The target is a bacterial DUF1330 domain-containing protein, or possibly one domain of it: MAAYLLARVEVTDWDRYKEYTKKTPGAIAKYGGKFIVRAGDMVTLEGPEETRRVVLIEFPSFEKAKEFYYSHEYQEAKKLRAGAATGQFLAIDGVD

The starting binder is an antibody Fv, numbered sequentially along each chain: VH: EVQLQQSGPELEKPGASVKISCMASGYNILERYMNWVKQSNGKSLEWIGNIDPLEDITRYNQKFKDKATLTVDKSSSTAYMQLKSLTSEDSAVYYCARGGGGNRGSLFFPYWGQGTSVTVSS VL: DIVMTQSPATLSVTPGDRVSLSCRASQSIYFLLHWYQQKSHESPRLLIKYASQSVIPSRFSGSGSGSDFTLSINSVEPEDVGVYYCQNSYGKTRTFGSGTKLEIK

Modelled complex:
């Protein structure tokens, strides 16, 4: 079943973060991922307003989502955002 | 302070193209969507589309998808809108607007450029 | 696309009047409605976001939800002359109303 990577990111250095975003589509695609939320509209319906950048990526499996995150390709890209952003990255298994 | 400075008035012939610039200062242009709005005859406001300069992803109002092309040059902190195949119906004032709300400014427009008048001669 | 209908097209008032401007959406847009003022020879200026949240402390207030919205001015001043627009952000397209022109008698 499909699985998901959810990222909620506070960006502090936009120039460096952009360099990271140039690398991630290639790494995502190599592991069968596809963006299902990327720069989409977002409205906070209840609770404190979410102001972080939110990204949601679908992968073919929970294992593929984790393989992507720990891959050489993604870990090299991740170095580009070191010190430029903080956030929460979750791999979440989908239903059946 | 956030400021959006647009390029000056354009006078063009039918069939030509024009490229309007919108230089952003007071913030990093990558932080927020840049929106574009057409105002015809000093009355109707029409949203043309927007661009996420971080991802270089554009969204267009269907009416304008074959008319306008939105880009951003991060090194000059400038957003651009190109209008092609100009007709008299393209004569209007065009605004850039830094968005607010939602995911980095996609819902409403708290900051506007001064507008660029485009006149297409008959 | 969601059509935004504003009424009246022109509103002539006396300074000090309390006035209300109407904006109606062709379908429910919940609270995703924003109000702007445009004075002569100026760019639009955001007054109200999310139907009722004031951006600048002022004599302007917004109300309504769903498909019927109101911008209220509790005491009109000469500097309020201009055109007022509502704008929806519910769908993928942003649409504006045709505007209400406020003028002084």
């Amino acid at each position: 079943m499909a699985a998901y990577l959810l990222a909620r990111v506070e960006v502090t250095d936009w120039d460096r973060y952009k360099e990271y975003t140039k690398k991630t589509p290639g790494a995502i695609a190599k592991y069968g991922g596809k963006f299902i939320v990327r720069a989409g509209d977002m409205v906070t319906l209840e609770g404190p307003e979410e102001t972080r950048r939110v990204v949601l990526i679908e992968f073919p499996s929970f294992e593929k989502a984790k393989e992507f995150y720990y891959s050489h390709e993604y870990q090299e890209a991740k170095k580009l955002r070191a010190g430029a952003a903080t956030g929460q990255f979750l791999a979440i298994d989908g239903v059946d | 302070e956030v400021q959006l400075q647009q390029s000056g008035p354009e006078l063009e012939k039918p069939g030509a193209s024009v490229k309007i610039s919108c230089m952003a200062s007071g913030y990093n242009i990558l932080e927020r969507y840049m929106n574009w709005v057409k105002q015809s005859n000093g009355k109707s406001l029409e949203w043309i589309g927007n661009i996420d300069p971080l991802e270089d992803i554009t969204r267009y109002n269907q009416k304008f998808k074959d008319k306008a092309t939105l880009t951003v040059d991060k090194s000059s902190s400038t957003a651009y809108m190109q209008l092609k195949s100009l007709t008299s119906e393209d004569s209007a004032v065009y605004y850039c607007a830094r968005g607010g709300g939602g995911n980095r400014g996609s819902l409403f427009f708290p900051y506007w450029g001064q507008g660029t008048s485009v006149t297409v001669s008959s | 696309d969601i059509v935004m209908t504003q009424s009246p097209a022109t509103l002539s008032v006396t300074p000090g009047d309390r006035v209300s401007l109407s904006c109606r959406a062709s379908q429910s847009i919940y609270f995703l409605l924003h109000w702007y003022q445009q004075k002569s020879h100026e760019s639009p200026r955001l007054l109200i976001k999310y139907a009722s949240q004031s951006v600048i402390p002022s004599r302007f207030s917004g109300s309504g939800s769903g498909s019927d919205f109101t911008l209220s001015i509790n005491s009109v001043e000469p500097e309020d002359v201009g055109v007022y627009y509502c704008q929806n952000s519910y769908g993928k397209t942003r649409t504006f109303g045709s505007g209400t022109k406020l003028e002084i008698k």

The site on the target spans helical residues W14, D15, Y17, K18 and T21, strand residues V37, R53 and V54, and loop residues R38 through V43, L45, E50 and R52. Every structure here is computed, and each substitution's effect is inferred from a model rather than measured.

Problem: What does heavy-chain N28K+L30K+E31I do to CDR-H1?

Solution: The predicted effect is strongly negative. In the starting design, all three residues touch target W14, while N28 hydrogen-bonds to target D15 and L30 lies against target K18. A lysine at 30 might repel K18, but the mutant yields no reliable pose in which to check.

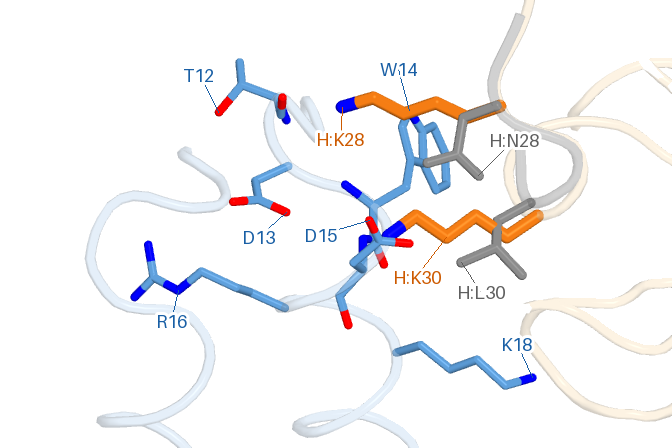
Heavy-chain L30K and N28K are overlaid on the earlier pose near target W14, D15 and K18, with old side chains gray, new ones orange and target residues blue. In every panel, a dashed line is a polar contact in that particular model; the text counts only contacts that most of the models share.

Problem: Does the shorter acid of heavy-chain E55D matter in CDR-H2?

Solution: It is predicted to be tolerated, without gain. Aspartate keeps both salt bridges, to target R38 and R53, so length seems flexible here. The starting design remains the incumbent, the best so far.

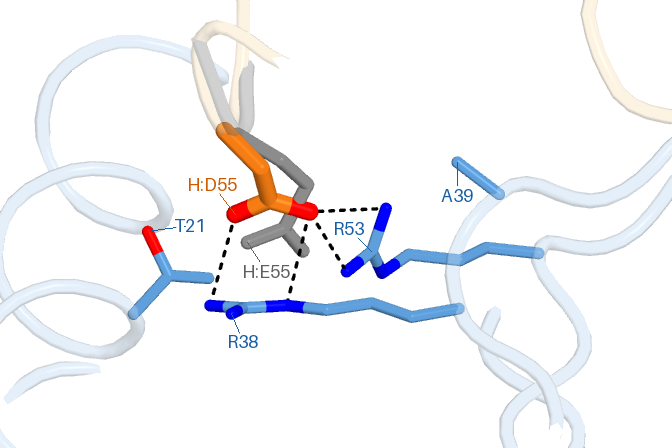
Heavy-chain E55D is shown with target R38 and R53.

Problem: How does heavy-chain L30F+E31Y+N103L fare?

Solution: It is predicted to be very damaging, and no dependable pose emerges. Two rings may crowd target W14, and leucine in CDR-H3 cannot reproduce N103's side-chain hydrogen bond to the target G40 backbone. These possibilities cannot be separated.

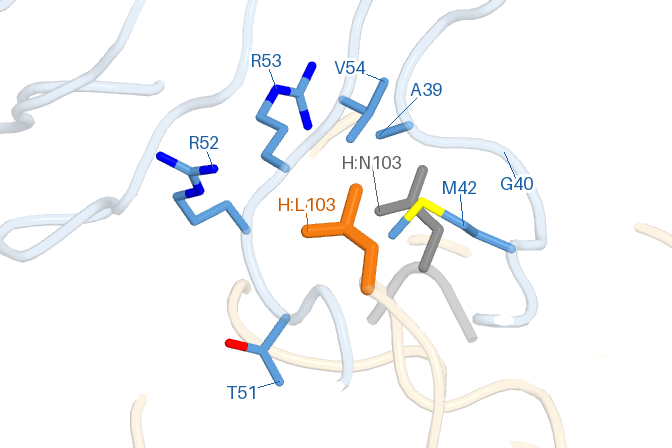
Heavy-chain N103L is shown among target A39, G40 and M42.

Problem: What follows from heavy-chain E55Q+N103S with light-chain F31I?

Solution: This mutant is predicted to weaken binding. Q55 offers target R38 and R53 only neutral hydrogen bonds, S103 merely grazes the target, and I31 in CDR-L1 loses phenylalanine's contact with target V43 and L45. Any of these could contribute.

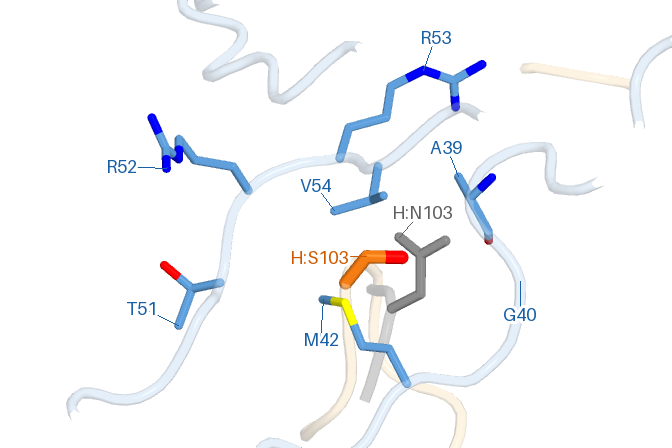
Heavy-chain N103S is shown near target A39, G40 and M42.

Problem: What about light-chain G91T, in CDR-L3?

Solution: It is predicted to be advantageous and becomes the incumbent. Neither residue steadily touches the target, so the effect is presumably indirect, perhaps a stiffer loop. Heavy-chain L107 gains target V43, heavy-chain S106 now bonds to target D41 through its own backbone, and heavy-chain L54 loses target R53.

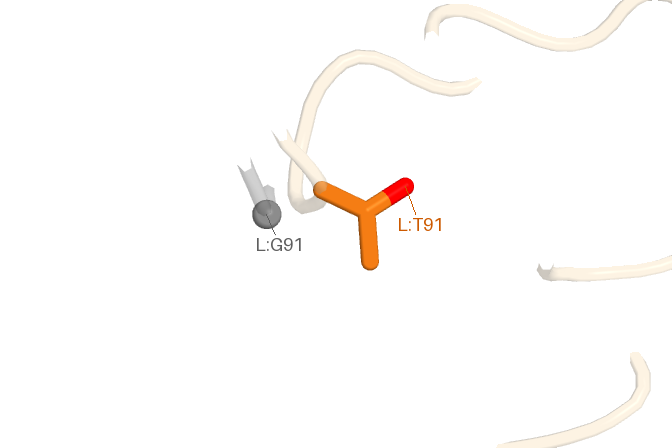
Light-chain G91T is shown, with no target residue close enough to draw.

Problem: Can methionine stand in for leucine in light-chain L32M?

Solution: The predicted effect is negative. Both CDR-L1 side chains rest on target V43, so the contacts do not explain the decline. Branched leucine may simply fit more snugly.

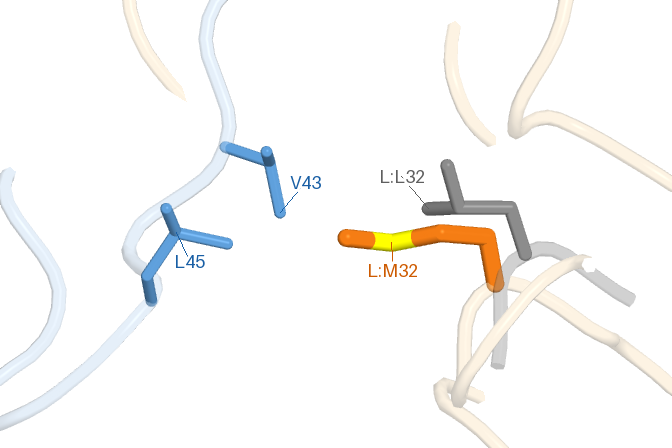
Light-chain L32M is shown beside target V43 and L45.

Problem: What happens when heavy-chain G102E adds a side chain to CDR-H3?

Solution: It is predicted to be neutral, and glycine stays. The backbone hydrogen bond to target M42 gives way to contacts with target M42, V43 and T44, including hydrogen bonds to the last two. Repulsion from nearby target E49 may offset these gains.

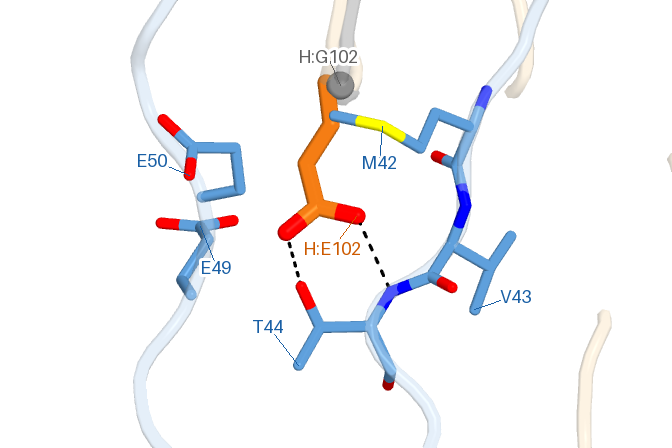
Heavy-chain G102E is shown with target M42, V43, T44 and E49.

Problem: How does heavy-chain L30Y compare?

Solution: It is predicted to be tolerated, but is not kept. Tyrosine preserves leucine's contacts with target W14 and K18 and adds D15. There seems to be room for a ring, though no reward.

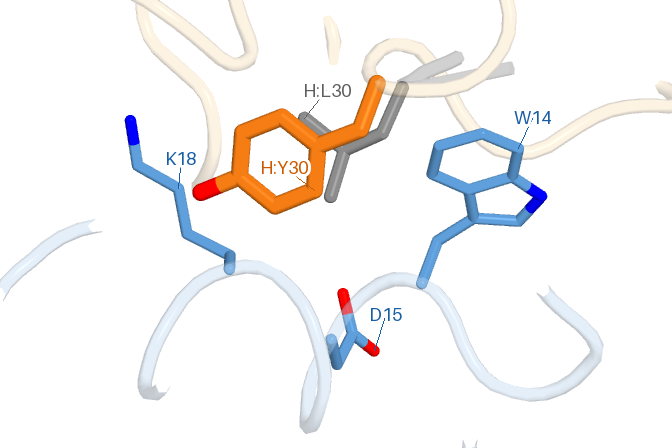
Heavy-chain L30Y is shown with target W14, D15 and K18.

Problem: What comes of heavy-chain L54Y+E55N+G102D?

Solution: It is predicted to weaken binding severely, leaving no trustworthy pose. The incumbent's L54 nestles among target W14, Y17 and K18, where tyrosine may be too bulky. However, the charge facing target R38 and R53 also disappears, and G102 becomes acidic, so blame is uncertain.

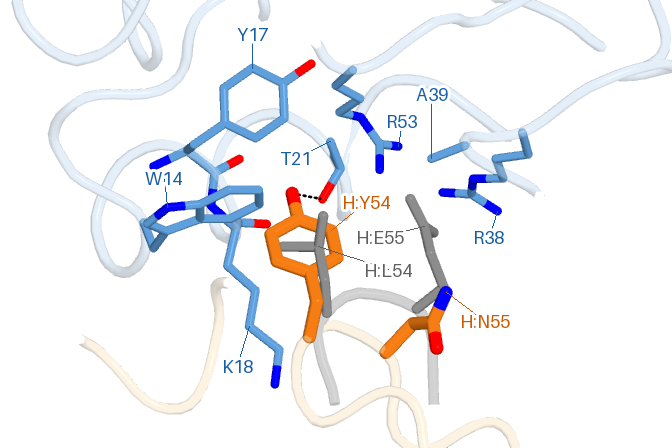
Heavy-chain L54Y and E55N are shown near target W14, Y17, K18, R38 and R53.

Problem: How does a charge fare in heavy-chain L54E?

Solution: The predicted effect is sharply negative. Glutamate gains a salt bridge to target R53 and a hydrogen bond to target T21, but surrenders the packing against W14, Y17 and K18. Neighbouring heavy-chain E55 loses its own bridge to R53. Nonpolar contact appears to be worth more here.

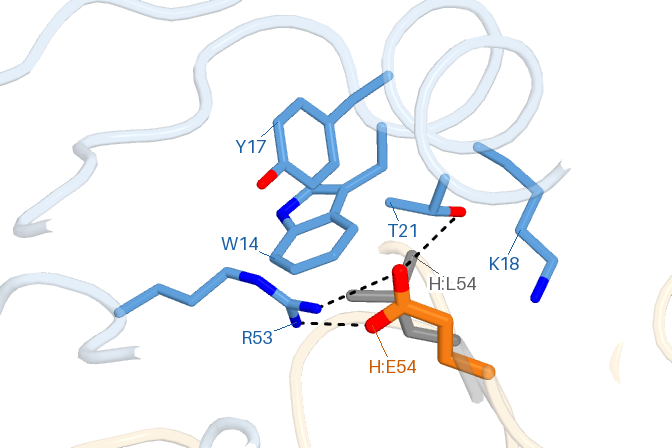
Heavy-chain L54E is shown among target W14, Y17, K18, T21 and R53.

Problem: What results from heavy-chain E55D+T58I with light-chain Y90N?

Solution: The combination is predicted to strengthen binding, and all three are carried forward. D55 bridges only to target R53, but touches R38 and now A39. Heavy-chain D52 also reaches A39, and heavy-chain L54 adds target T21 and R53. Positions 58 and 90 make no steady contact before or after, and E55D alone was neutral earlier, so no single substitution earns the credit.

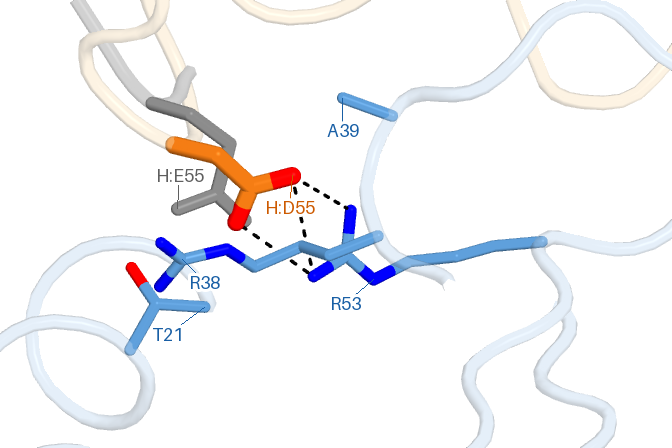
Heavy-chain E55D is shown with target R38, A39 and R53.

Problem: Does light-chain T93I change anything in CDR-L3?

Solution: It is predicted to be tolerated and no more, so the incumbent stands. Neither side chain holds a contact with the target.

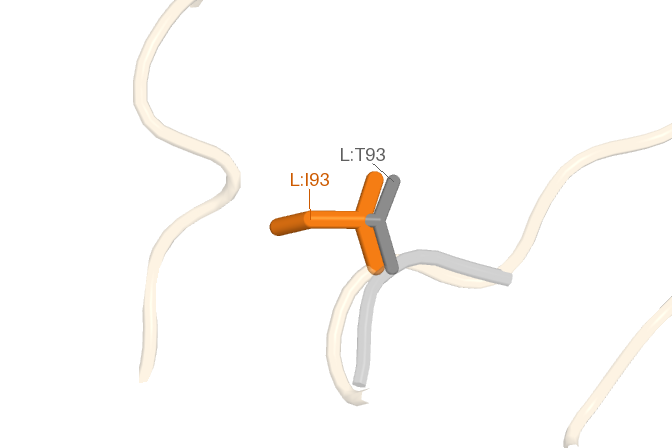
Light-chain T93I is shown, with no target residue within drawing range.

Problem: What is the effect of heavy-chain N28K+R59L with light-chain F31I?

Solution: This mutant is predicted to be highly damaging. K28 keeps target W14 and forms a salt bridge with D15. But L59 loses arginine's hydrogen bond to the target A39 backbone, I31 again lets go of the target, and heavy-chain Y33, D52 and D55 stop packing against A39. Together these losses plausibly outweigh the new bridge.

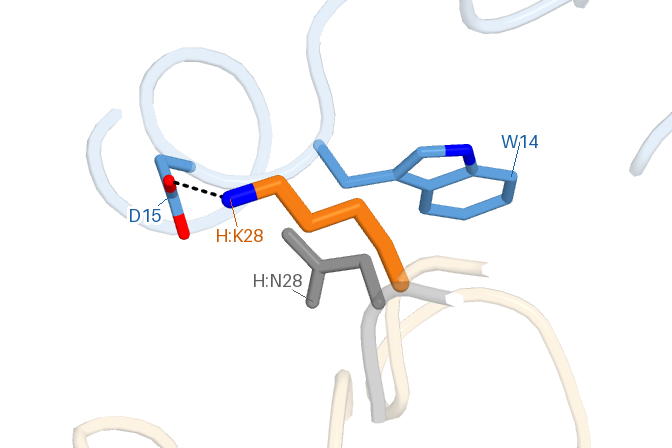
Heavy-chain N28K is shown with target W14 and D15.

Problem: How does CDR-H3 respond to heavy-chain N103W+R104E+G105Y?

Solution: The predicted effect is heavily negative. W103 touches only target T51, abandoning asparagine's hydrogen bonds to the target G40 and V54 backbones. E104 loses target W14 and swaps one like-charge neighbour, target R53, for another, E49. Y105 reaches target A39, but heavy-chain Y33, D52 and D55 lose their packing there, suggesting a disturbed fit.

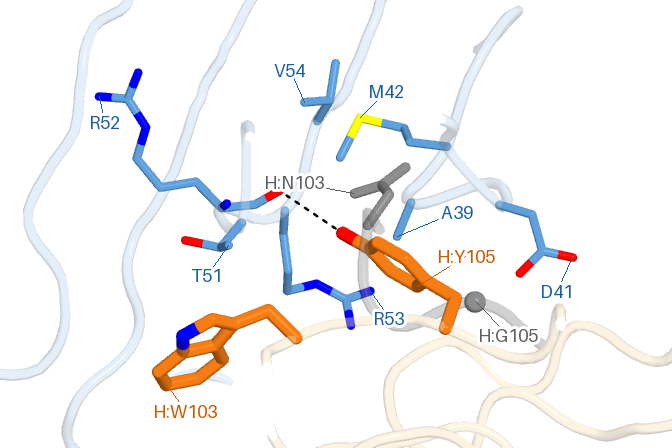
Heavy-chain N103W and G105Y are shown near target A39, M42 and T51, with the old binder overlaid on the new pose.

Problem: What does heavy-chain Y33R do in CDR-H1?

Solution: It is predicted to be advantageous and joins the incumbent. Arginine keeps tyrosine's packing and hydrogen bond at target A39, adding a hydrogen bond to the G40 backbone and a salt bridge to D41. Its positive tip, with several hydrogen-bond donors, seems well suited to this loop's carbonyls and acid.

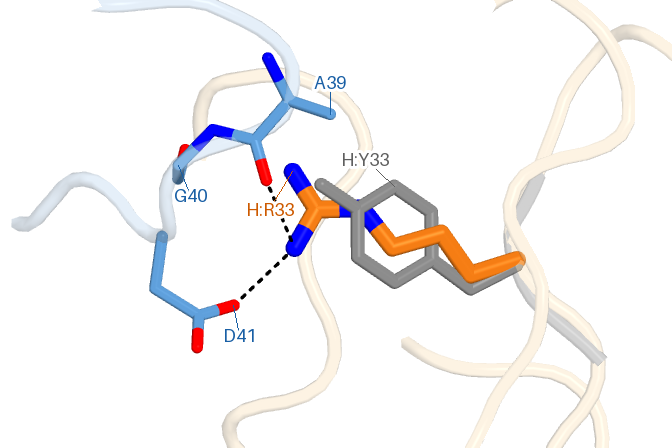
Heavy-chain Y33R is shown with target A39, G40 and D41.

Problem: How does the smaller side chain of heavy-chain L54S fare?

Solution: It is predicted to weaken binding greatly. Leucine touches target W14, Y17, K18, T21 and R53, whereas serine retains only W14, and heavy-chain R33 loses part of its hold on target A39 and G40. Serine is probably too small and polar to fill the space.

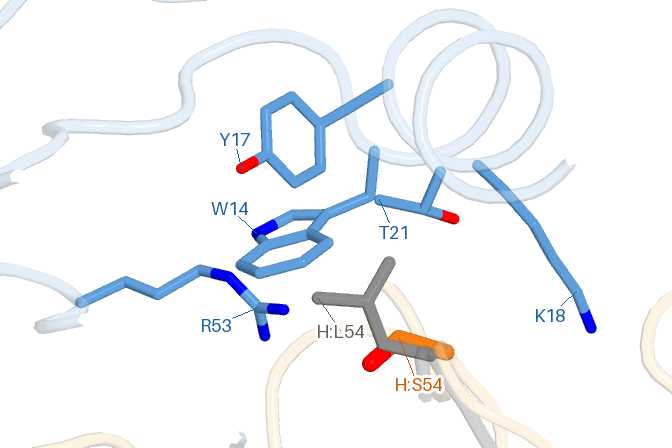
Heavy-chain L54S is shown among target W14, Y17, K18, T21 and R53.

The best design overall carries heavy-chain Y33R+E55D+T58I and light-chain Y90N+G91T, and is predicted to bind far better than the start, with a confidently modelled interface: VH: EVQLQQSGPELEKPGASVKISCMASGYNILERRMNWVKQSNGKSLEWIGNIDPLDDIIRYNQKFKDKATLTVDKSSSTAYMQLKSLTSEDSAVYYCARGGGGNRGSLFFPYWGQGTSVTVSS VL: DIVMTQSPATLSVTPGDRVSLSCRASQSIYFLLHWYQQKSHESPRLLIKYASQSVIPSRFSGSGSGSDFTLSINSVEPEDVGVYYCQNSNTKTRTFGSGTKLEIK

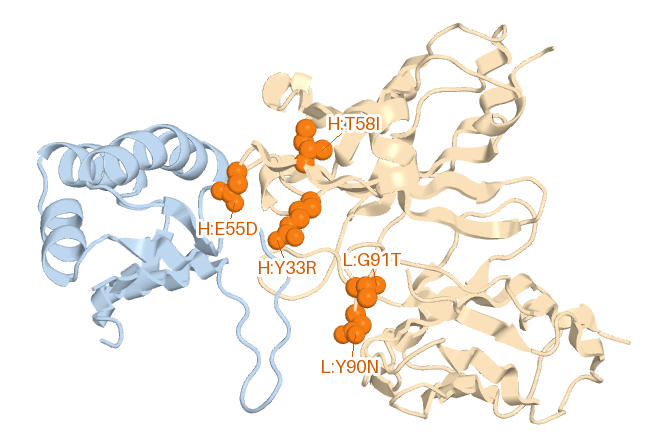
The final complex is shown with the target pale blue, the binder pale orange and the substituted side chains as orange spheres.

Against this target, the predictions favor a medium-sized nonpolar side chain at heavy-chain 54, where leucine fits among target W14, Y17 and K18, and either leucine or tyrosine at heavy-chain 30. They favor an acid at heavy-chain 55, facing target R38 and R53, and arginine at heavy-chain 33, engaging target A39 through D41. Light-chain 32 does better with leucine than methionine, and light-chain 91 with threonine than glycine, despite lacking steady contact.

Heavy-chain R59 and N103, which hydrogen-bond to the target backbone, and light-chain F31, which covers target V43 and L45, also seem worth keeping, though they were changed only in combinations. Above all, the predictions argue against a small polar or acidic residue at heavy-chain 54, and against trading established packing for a new salt bridge.